Substitutions in a minibinder designed against a bacterial transposase DDE domain-containing protein

Target sequence: MKKTRFVSSDPELQLRGRLVRSLGALRKMLPGSFVERRRRCGRPNCRCADGQHLHSQYQLSVLAEGKLKTYNVPAAQAELVRHRVGLHRRFEKAAAMISALNLRRWLRQSKPREQ

Starting binder sequence: MSAEVAAERLIDFIEDEMENLEEIVDLALQVGMPEEMKAFLRDMIRDFVEEEEDDVEEIREYAKNPREAEEYIAEYREKHAEVLERARELLRRL

Modelled complex:
């Protein structure tokens, strides 16, 4: 049986552990995509009717249960929602970095054949 | 839960995470992580310090009145200013 070393002295494993710990900073993430759309309001006397002074509409689109759901985002919350959707993208990148580190270690130890 | 406890928790959290990021950068430089990892770390540090106003609003949610909230928000902002300077130093090292 291979003896398991205590891994706290390995700087690569320390790095992995600290990357996992930092996921807590992403805890307020929101799913989906944040989209700003420029639109005419439909009123004939509004400045947006000329197509050059469009209103901003903010939307959050989430794929849930196989269906795309779109939510209107109030302008006052637009920056917050944009930020929290960005946190989800950061989480995906963090998971990829941790996985890549684990792959490096597994390849080094196991030396599997590449196909 | 109170605004005082919420602020104390958030102050502790941003200090703990800042210390964690400092160690992450030290370790990443020590083991020679590739540029892709360094770019990720820069983005993570920037995103971390951009949460100030979100945290301030969390403190307000637990306050009994606006005057109470402002006292604890000021304590949080003081700590965040220290954290922001430390984050800027980390970004210079990366």
């Amino acid at each position: 049986m291979k003896k398991t070393r205590f891994v706290s002295s390995d700087p690569e494993l320390q790095l992995r552990g600290r990357l996992v710990r930092s996921l807590g900073a992403l805890r307020k993430m929101l799913p989906g995509s944040f989209v700003e759309r420029r639109r005419r309001c439909g009123r004939p006397n509004c400045r947006c009717a000329d197509g050059q002074h469009l209103h901003s509409q903010y939307q959050l689109s989430v794929l849930a249960e196989g269906k795309l759901k779109t939510y209107n985002v109030p302008a006052a919350q637009a920056e917050l929602v944009r930020h929290r959707v960005g946190l989800h993208r950061r989480f995906e990148k963090a998971a990829a970095m941790i996985s890549a580190l684990n792959l490096r270690r597994w390849l080094r130890q196991s030396k599997p054949r590449e196909q | 839960m109170s605004a005082e406890v919420a602020a104390e928790r958030l102050i502790d959290f941003i200090e703990d995470e800042m210390e964690n990021l400092e160690e992450i950068v030290d370790l990443a430089l020590q083991v020679g992580m590739p540029e892709e990892m360094k770019a990720f770390l820069r983005d993570m540090i920037r995103d971390f310090v951009e949460e100030e106003e979100d945290d301030v609003e969390e403190i307000r949610e637990y306050a009994k009145n606006p005057r109470e909230a402002e006292e604890y928000i000021a304590e949080y902002r003081e700590k965040h200013a220290e954290v922001l300077e430390r984050a800027r130093e980390l970004l210079r090292r990366l």

All structures and binding effects described here are computed, and however reasonable they seem, none has been measured.

The first candidate carries E51D and comes out ahead of the starting design in the prediction. Binder E51, in helix 2, rests against target H83, whereas the shorter aspartate hydrogen-bonds to it, and binder D47 gains packing against target R90. Removing a methylene keeps the charge and probably places the carboxylate better for a polar contact. This candidate becomes the reference, the design on which further substitutions are made and against which they are compared.

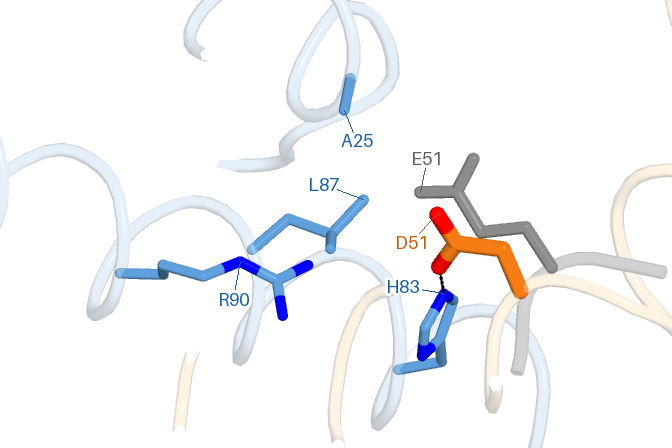
Binder substitution E51D near target H83 and R90, with the old side chain in gray, the new one in orange and target residues in blue. In every panel, a dashed line is a polar contact in that particular model; the text goes by what most predictions agree on, which may be fewer bonds.

With L21F and D43N together, the modelled interaction gets much weaker. Binder L21 in helix 1 only grazes target S22, and D43 in helix 2 lies at the fringe of target R90 and K93; neither replacement keeps a lasting contact. Binder V31 gains contacts with target E12 and R104, but binder E17 loses its hydrogen bond to target S22. A bulkier ring or the loss of an acid near basic residues could be responsible, and the pair does not distinguish them.

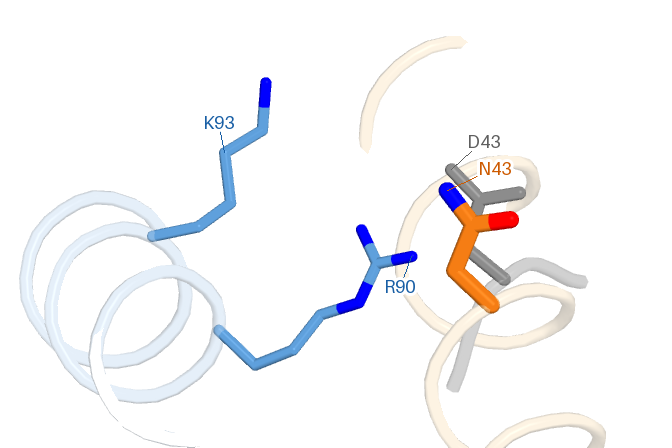
Binder substitution D43N with target R90 and K93.

Combining N20D with E58M is predicted to diminish binding greatly. In the reference, binder N20 in helix 1 hydrogen-bonds to target R18, including its backbone, and packs against R18 and R21, while binder E58 in helix 2 forms a salt bridge with target K28. The candidate cannot be placed reliably on the target, so its contacts are unknown. It gives up both an amide and a charge, and either loss could matter.

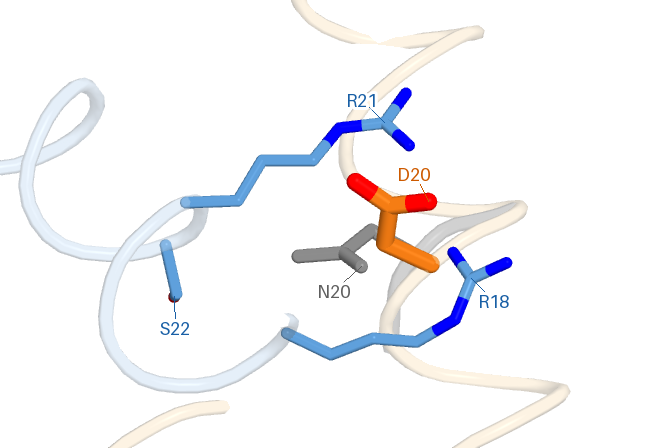
Binder substitution N20D, overlaid on the reference pose, with target R18, R21 and S22.

The candidate with F13I and F48I falls behind in the prediction. The ring of binder F13, in helix 1, lies against target A25 and R27, whereas isoleucine only brushes R27. Binder F48 in helix 2 has a marginal contact with target R90 that I48 does not maintain, and binder E17 again lets go of target S22. The smaller side chains may cover less of the target or alter the binder's own packing.

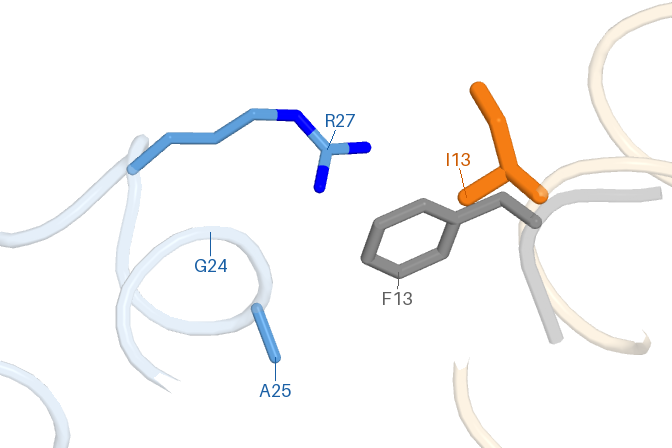
Binder substitution F13I with target G24, A25 and R27.

Predicted binding drops sharply when N20E is paired with D54P. The residues replaced are both well engaged: binder N20 with target R18 and R21, and binder D54, in helix 2, through salt bridges to target K28 and R84 and packing on L80 and H83. No dependable arrangement of the complex emerges. Glutamate lacks the amide's donor group and proline tends to disrupt a helix, so each is a plausible cause.

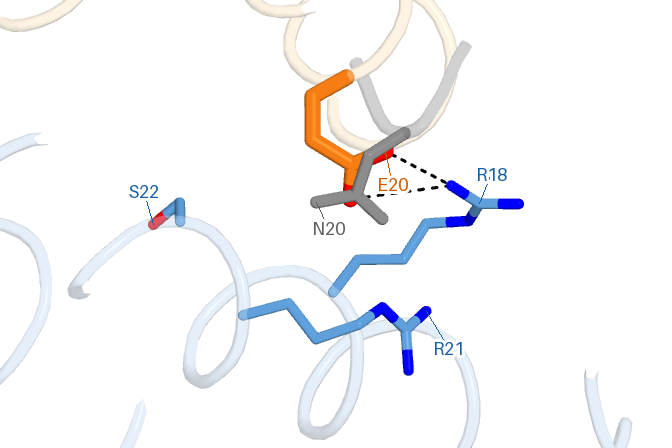
Binder substitution N20E with target R18, R21 and S22.

F13R leaves the modelled interaction essentially unchanged, and the reference is retained. Arginine gives up the contact with target A25 but still packs against target R27, despite their like charges. Binder V31 and L41 gain packing on target E12 and M97, respectively, while binder E17 loses its hold on target S22. These changes may offset one another, and an aromatic ring is apparently not essential at position 13.

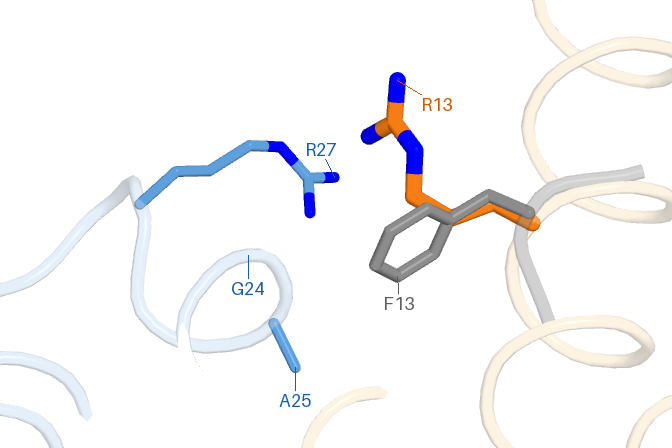
Binder substitution F13R with target G24, A25 and R27.

Together, M33L and D54F are predicted to boost binding. In the binder loop after helix 1, leucine packs against target L15 as methionine does. At position 54, phenylalanine surrenders the salt bridges to target K28 and R84 and lies against target E79 and H83. Packing also appears between binder V31 and target E12, binder M37 and target A100, and binder L41 and target M97. Better nonpolar contact may outweigh the lost charge pairs, although neither substitution can be credited alone. Both enter the reference alongside E51D.

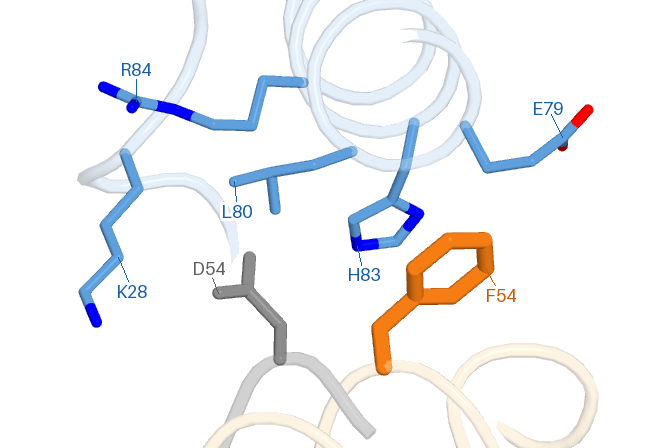
Binder substitution D54F with target K28, E79, L80, H83 and R84.

A candidate bearing N20T and P34Y comes out far behind in the prediction. Binder N20 in the current reference hydrogen-bonds to target S22 as well as R18, while binder P34, in the loop, makes only glancing contact with target R104. The candidate's position on the target is uncertain. Threonine may be too short to reproduce the amide's bonds, and replacing proline could also change the loop.

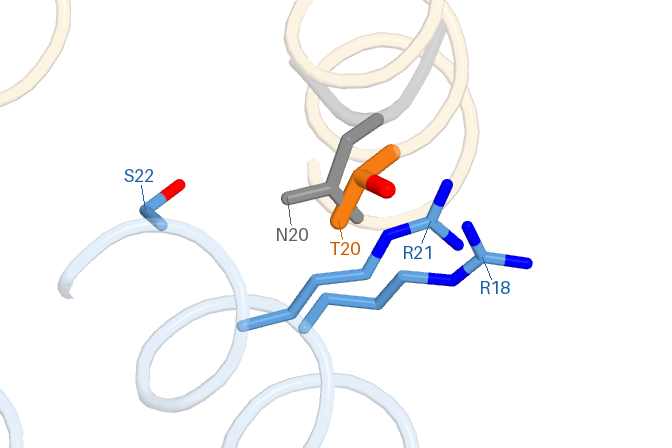
Binder substitution N20T, overlaid on the reference pose, with target R18, R21 and S22.

On its own, N20D makes the modelled interaction much weaker. The complex is too poorly defined to assign contacts to the new residue. Aspartate is nearly the same shape as asparagine and might seem well suited to target R18 and R21, but it cannot donate a hydrogen bond. The result suggests that the amide's bonds to the target R18 backbone and its surroundings matter more than charge complementarity. This substitution could also account for the earlier result with N20D and E58M.

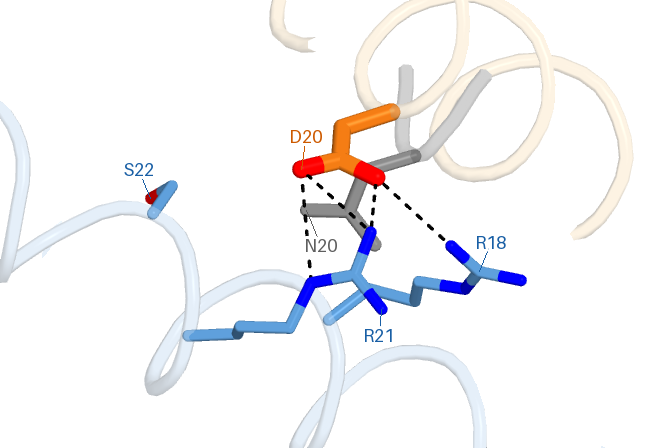
Binder substitution N20D with target R18, R21 and S22.

N20M is predicted to diminish binding severely. Methionine could in principle lie along the aliphatic parts of target R18 and R21, but it cannot reproduce the hydrogen bonds that asparagine makes to R18 and S22, and no credible binding geometry is found. Keeping the position neutral is evidently not enough.

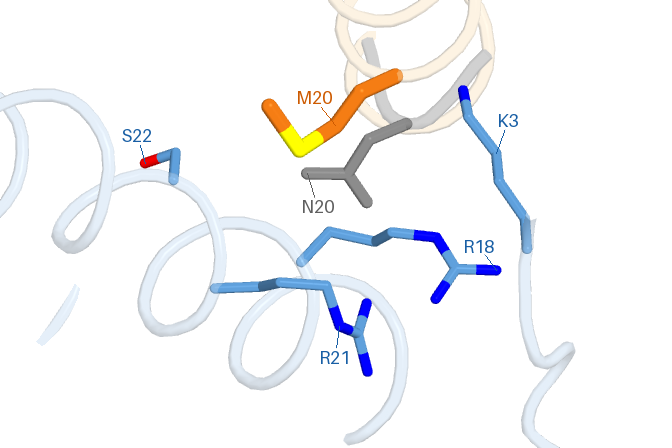
Binder substitution N20M with target K3, R18, R21 and S22.

With F13L and L33N, the modelled interaction gets weaker. Binder F13 packs against target A25, whereas leucine merely skims R27, and the polar N33 loses the contact that L33 makes with target L15. Binder I24 also leaves L15, and binder E17 and N20 lose their hydrogen bonds to target S22, although binder E36 gains packing on target M97. Poorer coverage of the hydrophobic L15 is a reasonable explanation, but a contribution from F13L cannot be excluded.

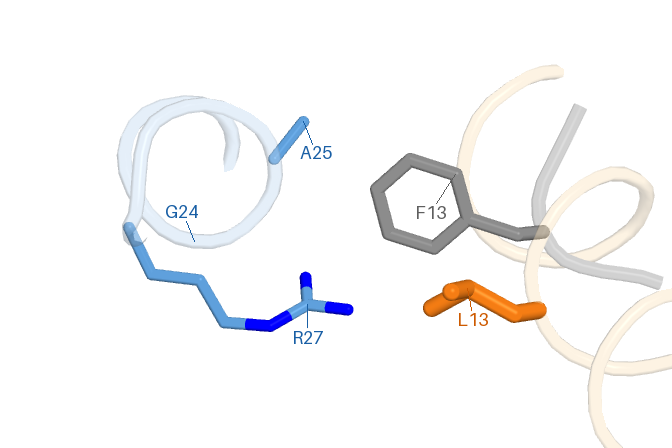
Binder substitution F13L with target G24, A25 and R27.

The prediction for L27I is about level with the reference, and the substitution is not carried forward. Either isomer at this helix 1 position packs against target P11, Q14 and L15. Binder Q30 loses its contact with target P11, and binder V31 with target E12, at little apparent cost. The site seems to accept either branching pattern in a nonpolar side chain of this size.

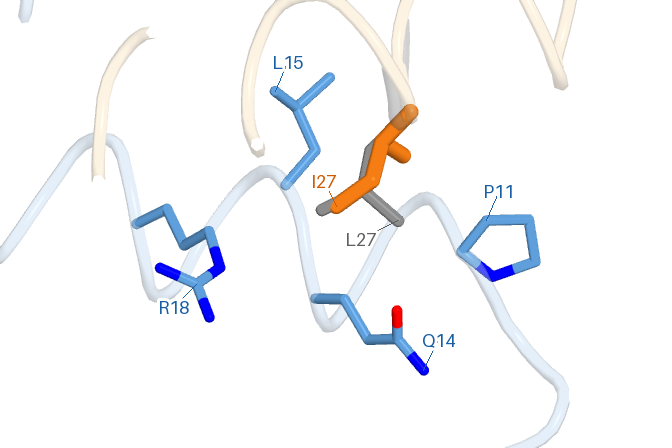
Binder substitution L27I with target P11, Q14, L15 and R18.

M37Y puts the candidate behind in the prediction. Binder M37, in helix 2, packs against target M97, A100 and L101. Tyrosine keeps M97 and A100 but not L101, and binder N20 loses its hydrogen bond to target S22. The rigid ring may fit this nonpolar patch less well than a flexible chain does.

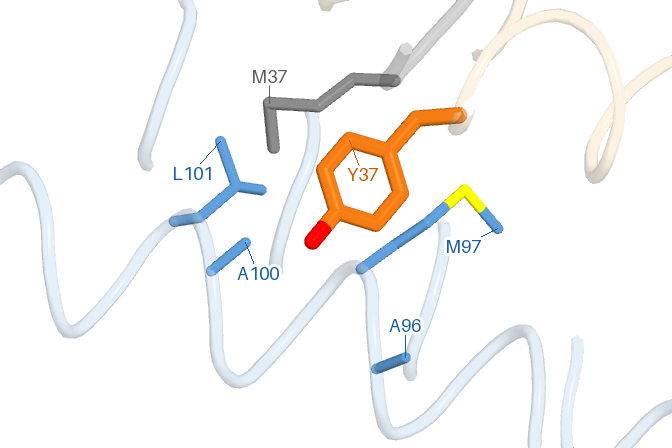
Binder substitution M37Y with target A96, M97, A100 and L101.

Introducing N20I weakens the modelled interaction by a large margin. Isoleucine has no side-chain group that can hydrogen-bond to target R18 or S22, and once more the binder has no well-defined placement. Acidic and nonpolar replacements thus fare similarly, which points to a need for the particular reach and donor–acceptor pattern of asparagine.

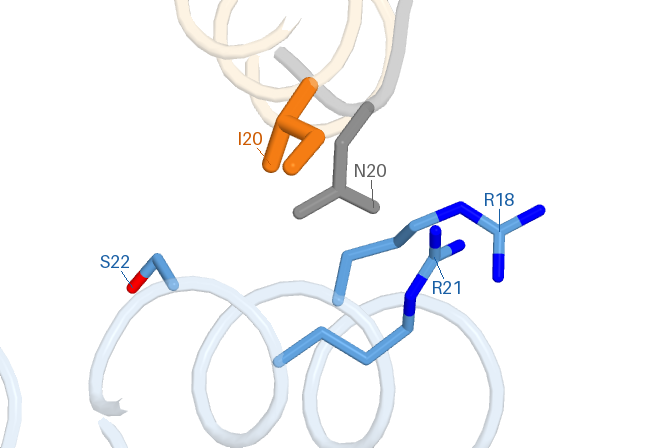
Binder substitution N20I with target R18, R21 and S22.

E57V is predicted to boost binding. Neither glutamate nor valine at this helix 2 position makes a persistent contact with the target, so the contacts do not explain the gain. An indirect effect of removing a charge from an acidic stretch of the binder is possible but speculative. The substitution joins the reference.

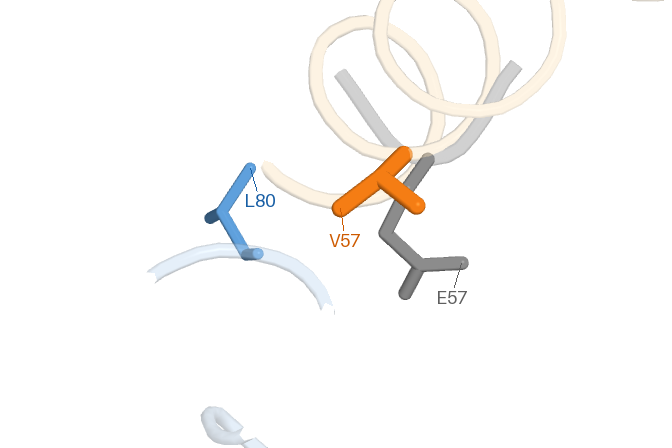
Binder substitution E57V with target L80.

The modelled interaction gets weaker with M37L. Leucine packs against target M97 and A100 just as methionine does, so the contacts show no obvious cause. Considered with the tyrosine result, this suggests that an unbranched, flexible side chain fits the patch better and that hydrophobicity alone is insufficient.

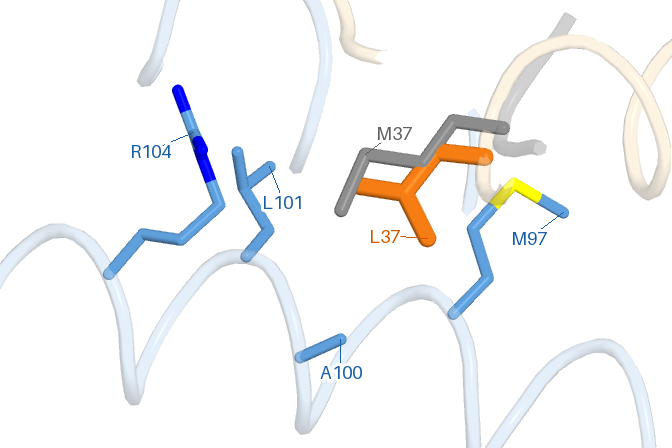
Binder substitution M37L with target M97, A100, L101 and R104.

E17M is predicted to diminish binding. Binder E17, in helix 1, packs against target S22 and hydrogen-bonds to it, whereas methionine makes only faint contact with target R21, S22 and A25. Binder N20 loses its bond to S22 as well. Glutamate probably helps to organize this polar cluster, although the neutral F13R result shows that losing its bond to S22 is not always costly overall.

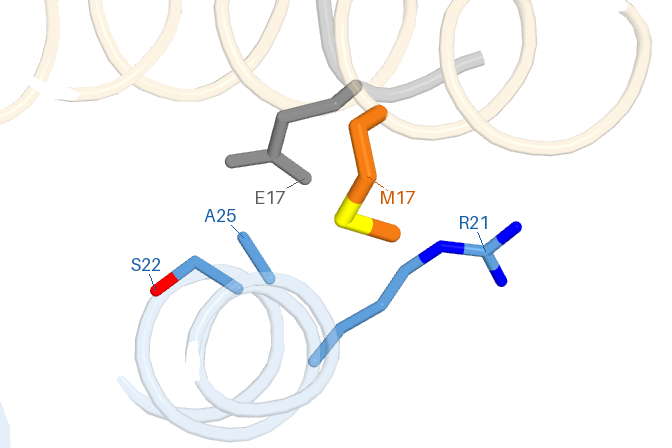
Binder substitution E17M with target R21, S22 and A25.

The best design overall carries M33L, E51D, D54F and E57V. It comes out far ahead of the starting design in the prediction, and its interface is modelled with confidence.

Final binder sequence: MSAEVAAERLIDFIEDEMENLEEIVDLALQVGLPEEMKAFLRDMIRDFVEDEEFDVVEIREYAKNPREAEEYIAEYREKHAEVLERARELLRRL

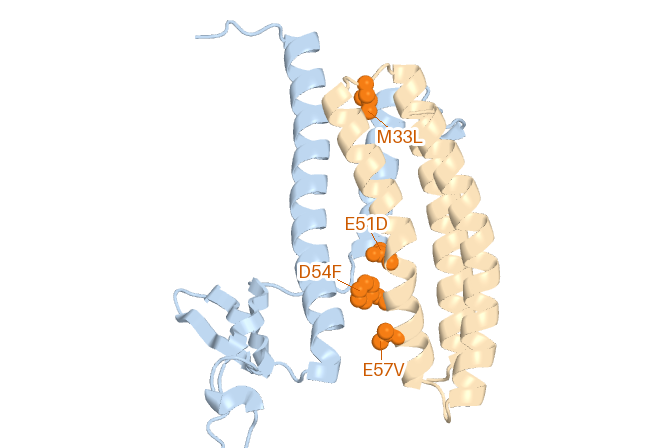
The whole final complex, with the target in pale blue, the binder in pale orange and the side chains that differ from the start as orange spheres.

Above all, the predictions favor asparagine at binder position 20, hydrogen-bonded to target R18 and S22, with binder E17 also engaging S22. They favor nonpolar side chains around target P11, L15 and L19, supplied by binder I24, L27, V31, L33 and M44, with isoleucine tolerated at 27. The patch around target M97 is best served by methionine at binder position 37, accompanied by F40. Further along helix 2, the preferred design pairs acids with basic target residues, D47 and D51 with R90 and E58 with K28, so that D51 now forms a salt bridge in place of its earlier bond to target H83. Binder F54 covers target L80 and H83, though its benefit is seen only together with L33, and valine is preferred to glutamate at 57 for reasons that remain unclear. Position 13 accepts phenylalanine or arginine.

The predictions argue most strongly against replacing binder N20, even with the similarly shaped aspartate, and also against tyrosine or leucine at 37 and methionine at 17. Branched aliphatic residues at 13, asparagine at 33, proline at 54 and the combination of L21F with D43N warrant caution, although their individual effects are not isolated.